Variants of a minibinder against polyketide cyclase

The target is polyketide cyclase: MIQGHLVTFDTLDFTVFSNQQWTRLHESHSKDIKVYWPDGHMTQGIDVHIQDLKALFVYAPDTRIKEHPIRFGSGNFTAVTGVFEGTFTKPMPIGNGKFIQPTGRAFKMPMATMGIWENGVMVEEHLFWDNQTYMKQIGLAK

The starting minibinder is: MSKKEQIIEFFNEFVETIKENGYKGAKVTIKEDKKEGYLIVKLRAYKEGEPIILDVQNKVKVN

Predicted complex (target, then binder):
């Protein structure tokens, strides 16, 4: 069970997410998945989550996660560390038809993800990274 | 065990796993926001020879 969850999460990050295979997201996420993002927003529903994930690739189409160096599970909980990588190469939509033009800067940002699992899929996912560091790396903050 | 207690215990165990993987200065800081019903969880660690320092946080809902 715990090893199955960790393998499922590896496949999610390394293959499904990194190759934009959105029709496979149900393999790791429940239909009513609650996702807690580091900027403070929370979404409920796999379709909303797919849209949030797609939005990352609009301005950084080479976004990927290649490894989970530290992987841990206890009960129905998992946590992994990872490195979130990509390059800001396309215009970033910021609402009202406005865009931030790409800086060409790469990001390579440490992250952690905690998952709560039921019936082989996550029902909650908590994403950990430092948004200020991310914004600095891509050239949108000082 | 409550969801809050399970999450606290889980992150304490996770930090020990981080230390076992050669990360130095590994620690978790957990602060409760009772008004908003979440835990603020911050993880910090580094590993010599790695250019990237693990310094991450998020809120975890507990009710």
């Amino acid at each position: 069970m715990i090893q199955g969850h960790l393998v499922t999460f590896d496949t999610l990050d390394f293959t499904v997410f990194s190759n934009q295979q959105w029709t496979r997201l149900h393999e790791s996420h429940s239909k009513d998945i609650k996702v807690y993002w580091p900027d403070g927003h929370m979404t409920q529903g796999i379709d909303v989550h797919i849209q949030d994930l797609k939005a990352l690739f609009v301005y950084a189409p080479d976004t990927r996660i290649k490894e989970h160096p530290i992987r841990f599970g206890s009960g129905n909980f998992t946590a992994v560390t990872g490195v979130f990588e990509g390059t800001f190469t396309k215009p970033m939509p910021i609402g009202n038809g406005k865009f931030i033009q790409p800086t060409g800067r790469a990001f390579k940002m440490p992250m952690a993800t905690m998952g709560i699992w039921e019936n082989g899929v996550m029902v909650e996912e908590h994403l950990f990274w430092d948004n200020q560091t991310y914004m600095k790396q891509i050239g949108l903050a000082k | 065990m409550s969801k809050k207690e399970q999450i606290i215990e889980f992150f304490n165990e996770f930090v020990e796993t981080i230390k076992e993987n050669g990360y130095k200065g590994a620690k978790v800081t957990i602060k409760e926001d009772k008004k908003e019903g979440y835990l603020i969880v911050k993880l910090r660690a580094y590993k010599e020879g790695e250019p990237i320092i693990l310094d991450v946080q998020n809120k975890v809902k507990v009710n």

Every structure and every effect on binding described here is a computed prediction, not a measurement.

Trial 1. We begin with Ile18Arg + Gln57Ile. Ile18, in the binder's first helix, rests against target Ile70, while Gln57, in its third strand, only grazes the area around target Phe128. The predicted effect is negative, so we keep the starting design. The variant cannot be placed reliably on the target. A charge at a hydrophobic contact may be responsible, but the two mutations cannot be separated.

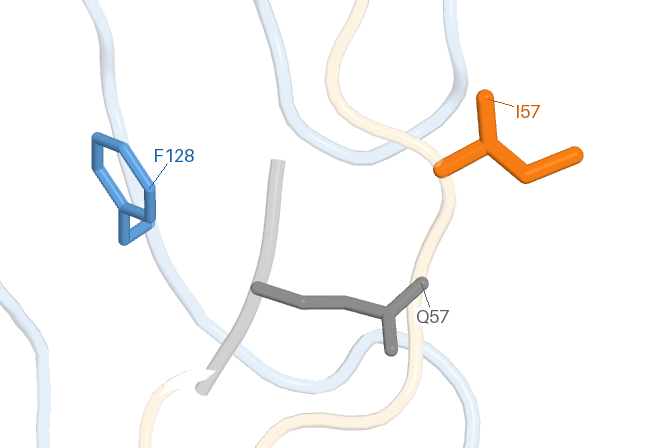
Gln57Ile near target Phe128, with the variant laid onto the earlier pose; old side chains are gray, new ones orange and target residues blue. The close-ups each come from a single predicted structure, whose polar contacts are dashed; a bond that most other predictions lack is treated as absent in the text.

Trial 2. Next is Ile53Val + Leu54Ile, where a binder loop enters the third strand. Both original residues brush target Pro110, and Leu54 also skims target Thr81 and Met111. Predicted binding is about the same, and neither mutation is kept. The new side chains also touch only lightly, which probably explains why these conservative swaps matter little.

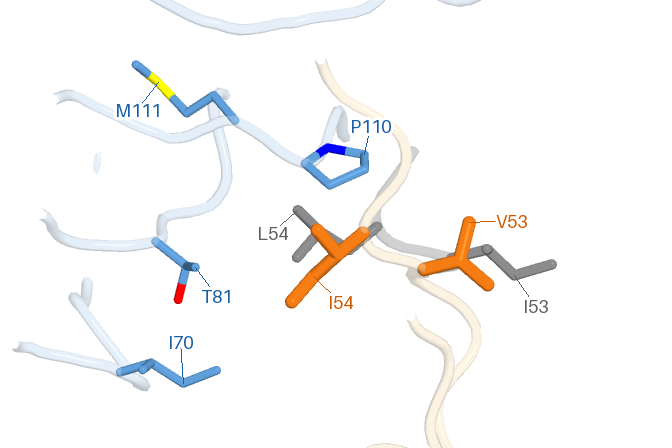
Ile53Val + Leu54Ile with target Ile70, Thr81, Pro110 and Met111.

Trial 3. Ile52Tyr changes a loop residue that lies against target Val83, Lys108 and Pro110. The predicted effect is neutral, so isoleucine stays. The tyrosine just reaches Pro110, while binder Asn58 gains a hydrogen bond to the backbone of target Trp37. The original loop packing appears dispensable, or its loss is offset.

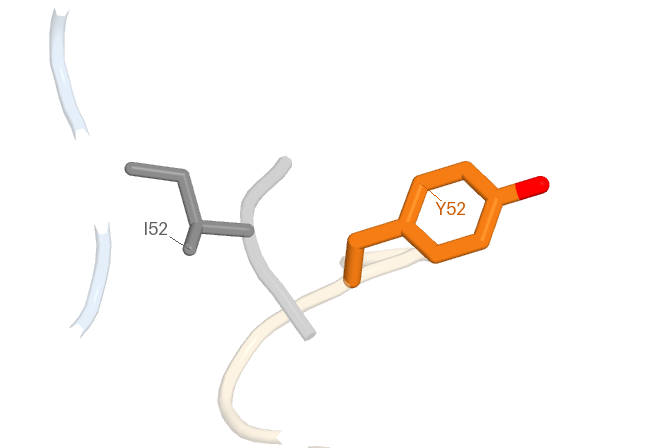
Ile52Tyr, with the old binder laid onto the new pose.

Trial 4. Now consider Phe14Leu + Asp55Thr. On the helix, Phe14 covers target Ile70, Phe72, Ala79 and Val80; on the third strand, Asp55 hardly meets target Asp130. This variant is predicted to bind worse and is dropped. No dependable pose emerges, though leucine may be too small to cover the patch as the ring does.

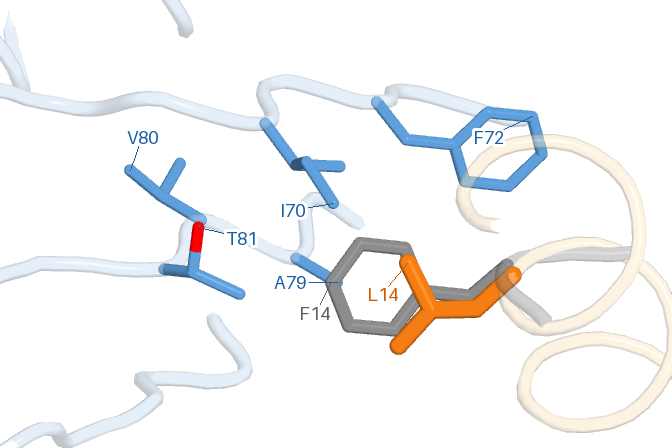
Phe14Leu with target Ile70, Phe72, Ala79, Val80 and Thr81.

Trial 5. Gln6Leu replaces a helix residue that leans on target Phe77. The prediction is essentially unchanged, and glutamine remains. Leucine makes only glancing contact with that ring, so extra hydrophobicity seems to offer little here.

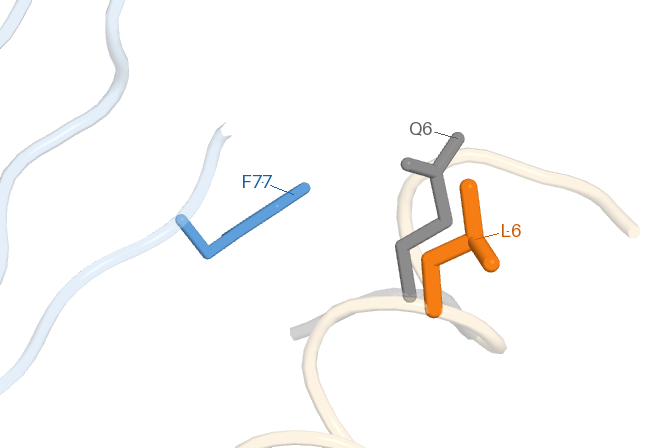
Gln6Leu beside target Phe77.

Trial 6. Phe10Ala acts on a helix residue seated among target Phe72, Ser74, Phe77, Thr78, Ala79 and Met114. Its predicted effect is negative, and we leave it behind. The binder has no reliable placement. Because this mutation stands alone, it implicates the ring directly: a methyl group probably cannot fill this largely nonpolar site.

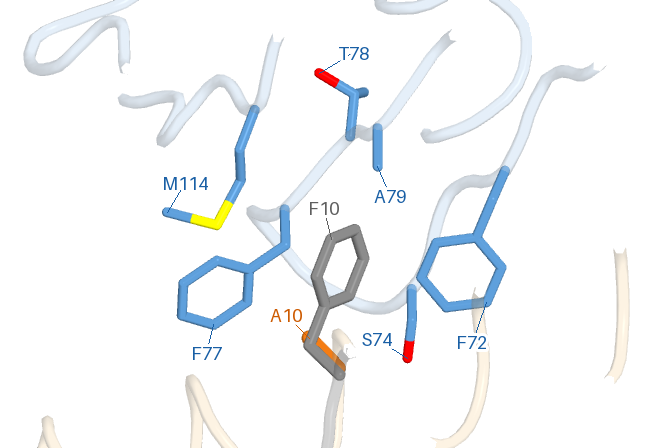
Phe10Ala among target residues including Phe72, Phe77, Ala79 and Met114.

Trial 7. One helical turn along comes Glu13Phe. The glutamate lies against target Phe72 and hydrogen bonds to target Ser74. The design is predicted to bind worse, so glutamate stays. With the pose uncertain, we can only suggest that this position suits a flexible chain with a polar tip better than a bulky ring.

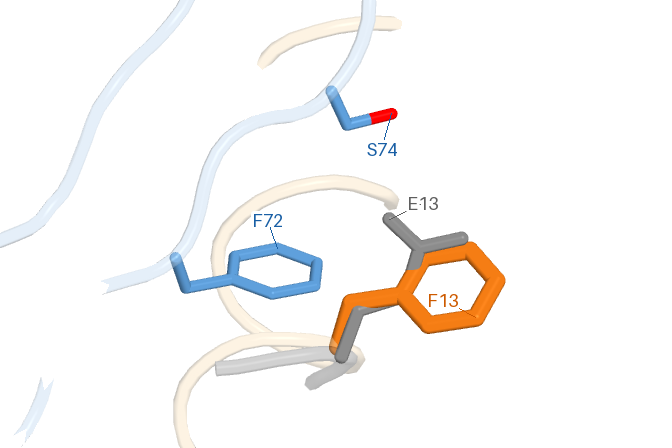
Glu13Phe with target Phe72 and Ser74.

Trial 8. Phe11Arg + Lys59Tyr involves both the helix and the third strand. Binder Phe11 contacts target Met114 and Phe128, and binder Lys59 makes a backbone hydrogen bond to target His126. The predicted effect is strongly negative, and the pair is discarded. There is no trustworthy pose to inspect. Burying arginine against nonpolar side chains is a plausible cost, although the tyrosine may contribute.

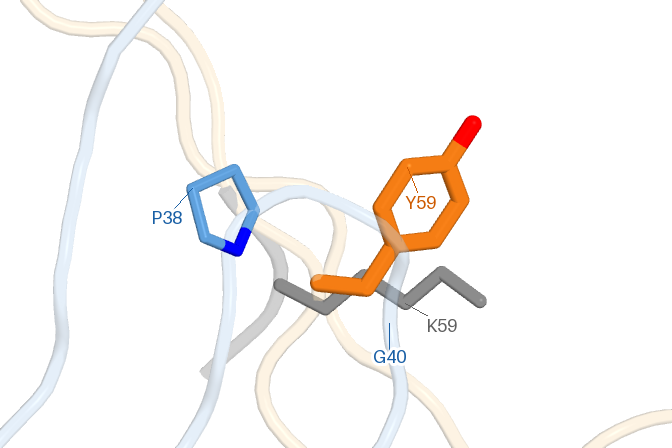
Lys59Tyr near target Pro38 and Gly40.

Trial 9. Back in the loop, Ile53Pro replaces a side chain that only brushes target Pro110. The variant is predicted to bind far better and becomes the best design so far. Proline itself touches just as lightly, but contacts shift around it. Binder Ile52 meets target Thr133, binder Asn58 settles against target Tyr36, and binder Lys59 hydrogen bonds to the backbone of target Gly40. Some contacts go, including the bond from binder Glu13 to target Ser74. Proline restricts the backbone, so it may hold the loop in a shape that seats the following strand.

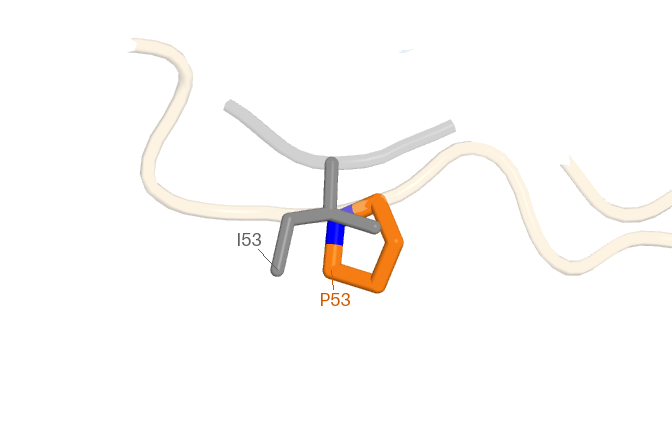
Ile53Pro, with no target residue close enough to be drawn.

Trial 10. With that proline in place, we try Glu13Leu + Gln57Ile. Binder Glu13 rests on target Phe72, and binder Gln57 skims target Pro38 and Phe128. The predicted effect is large and negative; neither is kept. Both replacements make much the same contacts as before, while binder Ile52 loses target Thr133 and binder Asn58 stops packing against target Tyr36. The strand may be less well seated, but we cannot say which mutation is responsible.

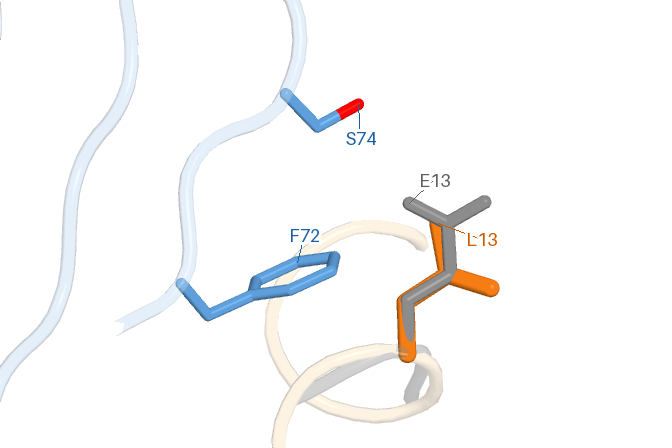
Glu13Leu with target Phe72 and Ser74.

Trial 11. In Phe10Tyr + Val41Phe, the binder's original ring occupies the site around target Phe72, Phe77 and Met114, and its second-strand valine touches target Phe128. This pair is predicted to bind far worse and is set aside. The tyrosine keeps Phe77, meets target Ile116 and hydrogen bonds to target Asn76, but leaves the rest of the site. Binder Phe41 still touches Phe128. Either the hydroxyl's need for a partner or the added bulk at position 41 could displace the helix.

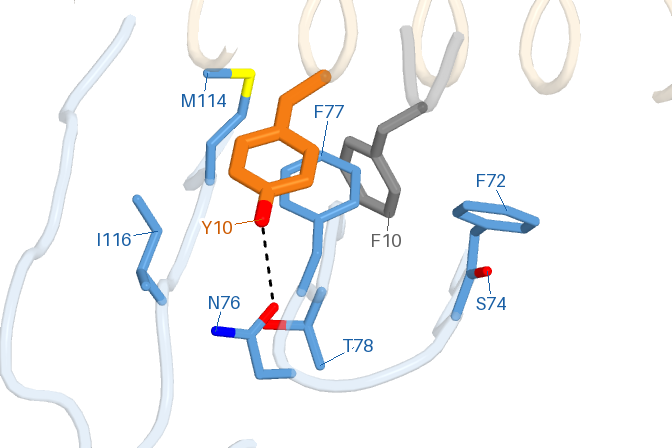
Phe10Tyr with target residues including Phe72, Asn76, Phe77 and Ile116.

Trial 12. Next comes Glu13Arg + Asn58His. Binder Glu13 contacts target Phe72. Asn58, on the binder's third strand, hydrogen bonds to the backbones of target Tyr36 and Leu127. We get a strongly negative predicted effect and keep neither. Arginine bonds to target Ser74, and histidine touches more of the target, bonding to its His126, but loses the Tyr36 backbone bond. Asparagine's compact geometry may matter more than added contacts, though the charge reversal could also hurt.

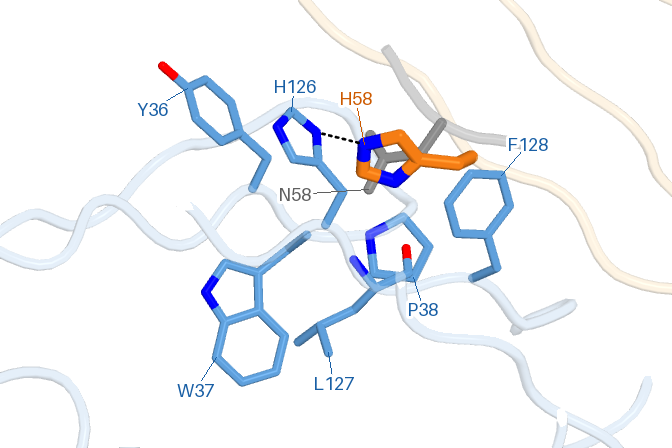
Asn58His with target Tyr36, Trp37, Pro38, His126, Leu127 and Phe128.

Trial 13. Phe14Ile + Lys59Gln alters the helix ring lying on target Phe72, Ala79 and Val80, and the strand lysine that bonds to target Gly40 and His126. The variant is predicted to bind much worse and goes no further. Its placement is uncertain. A branched isoleucine may replace the flat ring poorly, and glutamine may not reproduce lysine's reach.

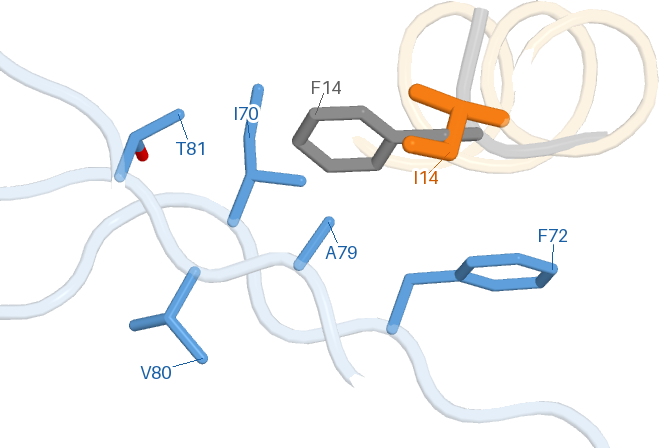
Phe14Ile with target Ile70, Phe72, Ala79, Val80 and Thr81.

Trial 14. Both mutations in Val56Tyr + Lys61Leu fall on the third strand. The valine sits against target Phe128 and Trp129, while the lysine grazes target Tyr36 and His126. The predicted effect is strongly negative, so both are dropped. Tyrosine reaches target Pro110, Met111 and Ala112, bonding to the Met111 backbone, and leucine meets Tyr36. However, the Trp129 contact disappears, as does that between binder Leu54 and target Pro110. The larger ring may be crowding out its neighbours.

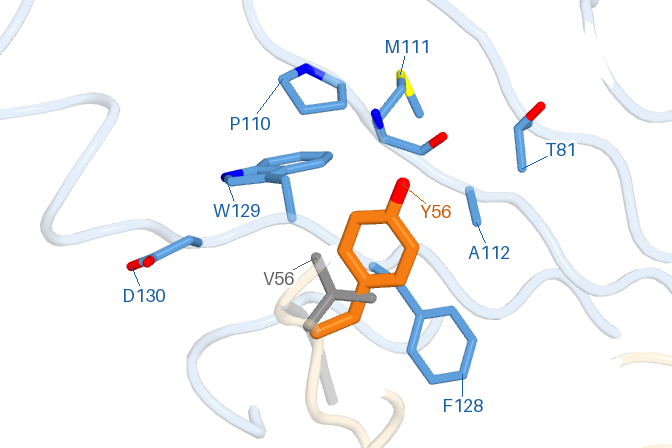
Val56Tyr with target residues including Pro110, Met111, Phe128 and Trp129.

Trial 15. Now take Ile7Val + Tyr23Met. In the best design so far, helix residue Ile7 scarcely reaches target Phe77, and loop residue Tyr23 lies on target Ile70. The predicted effect is positive, and both are carried forward. Valine now rests against Phe77, methionine keeps the Ile70 contact, and binder Lys59 and Val60 gain packing with target Tyr36 and Met114, respectively. Slimmer side chains may let the surfaces settle together, though neither mutation can take sole credit.

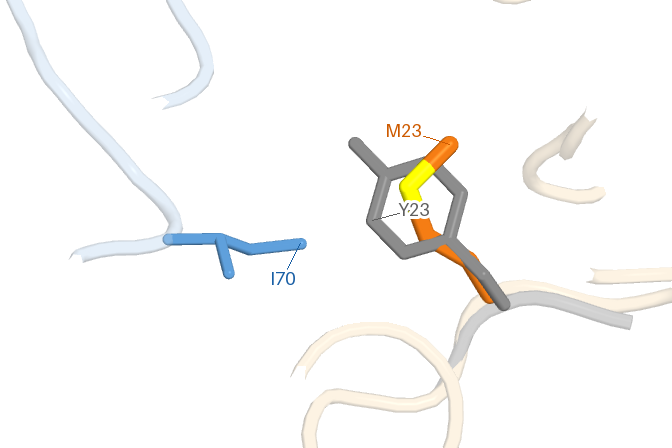
Tyr23Met beside target Ile70.

Trial 16. Ile18Met + Arg44Phe pairs a helix residue touching target Ile70 with a second-strand residue that has no persistent target contact. This variant is predicted to bind better and becomes the best design so far. Methionine still touches Ile70, and phenylalanine finds no steady partner on the target, so the contacts do not explain the gain. A more adaptable side chain or a steadier binder strand might.

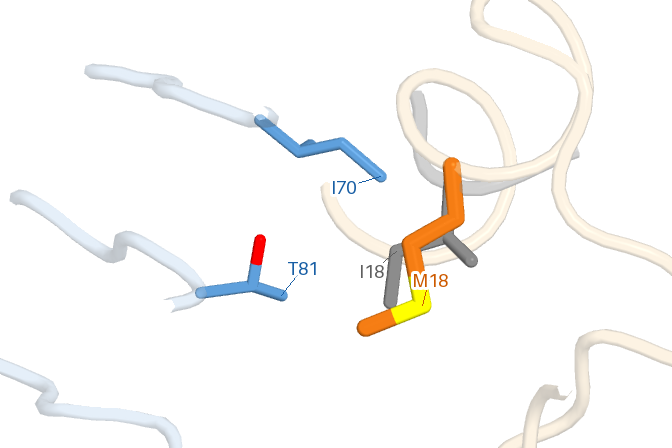
Ile18Met with target Ile70 and Thr81.

Trial 17. On the helix, Phe11Met + Glu13Ile changes the ring spanning target Met114 and Phe128 and the glutamate beside target Phe72. The predicted effect is negative, and we keep the previous residues. Methionine retains only Met114; isoleucine touches Phe72, but binder Phe14 no longer does. Reduced aromatic packing is a likely cost, to which either mutation could contribute.

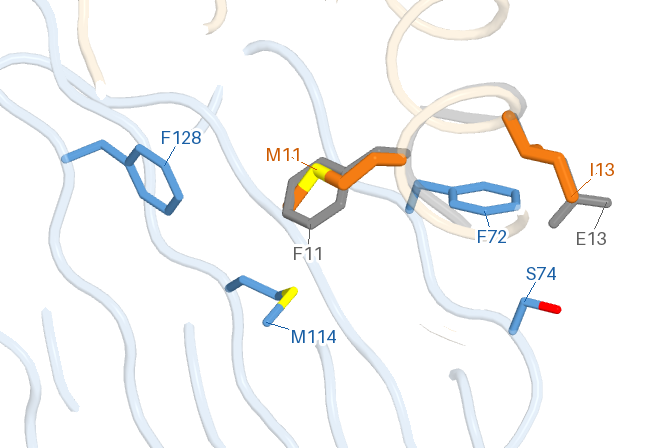
Phe11Met + Glu13Ile with target Phe72, Ser74, Met114 and Phe128.

Trial 18. Gly25Asp + Val60Ile combines a loop glycine lacking steady target contact with a third-strand valine touching target Met114 and His126. Predicted binding hardly moves, and the pair is not adopted. Aspartate makes no lasting contact either, while isoleucine keeps His126 and loses Met114. The site appears to tolerate a similar branched side chain.

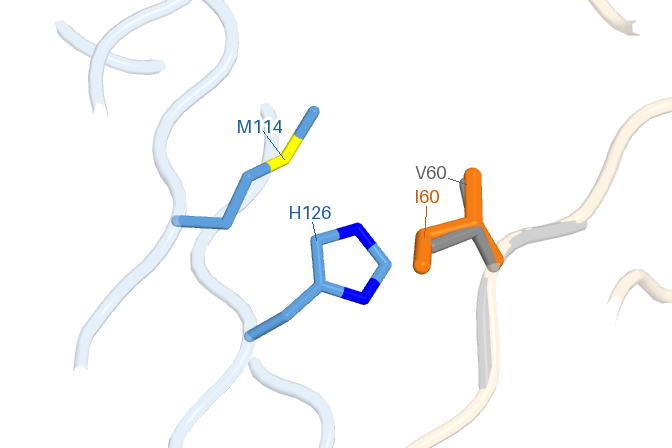
Val60Ile with target Met114 and His126.

The best design overall comes from trial 16 and carries Ile7Val + Ile18Met + Tyr23Met + Arg44Phe + Ile53Pro. It is predicted to bind far better than the start, with a confidently modelled interface.

Its sequence is: MSKKEQVIEFFNEFVETMKENGMKGAKVTIKEDKKEGYLIVKLFAYKEGEPIPLDVQNKVKVN

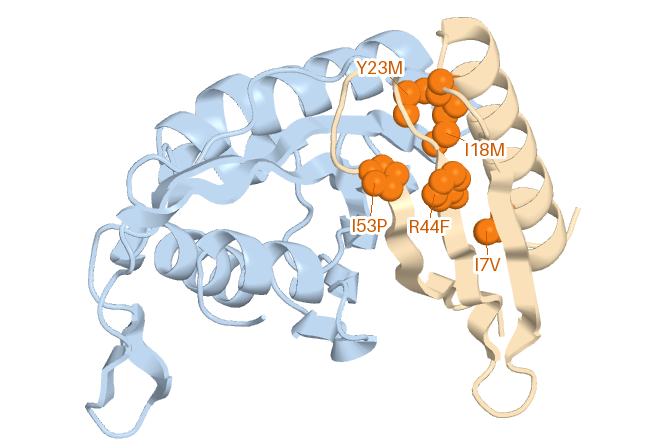
The final complex, with the target pale blue, the binder pale orange and side chains that differ from the start as orange spheres.

So what does this target want? The predictions favor a binder helix with phenylalanines at positions 10, 11 and 14, covering the hydrophobic surface formed by target Phe72, Phe77, Ala79, Met114 and Phe128. The evidence is cleanest for position 10, since the other two change only alongside a second mutation. Around these rings, they favor valine at 7, glutamate at 13, and methionines at 18 and 23 against target Ile70. The valine and methionines, like phenylalanine at 44, are supported only through paired mutations.

Along the binder's third strand, the predictions favor compact hydrophobic residues at 56 and 60, with Asn58 and Lys59 hydrogen bonding to the target backbone. Just before that strand, proline at 53 gives the clearest predicted gain, probably by shaping the loop.

They argue against shrinking the helix's rings or making them polar, replacing binder Glu13 with a hydrophobic residue, and adding bulk at binder positions 41, 56 or 58, although most of these warnings also rest on pairs. Above all, they favor keeping the helix and strand seated together over gaining new contacts at the expense of that fit.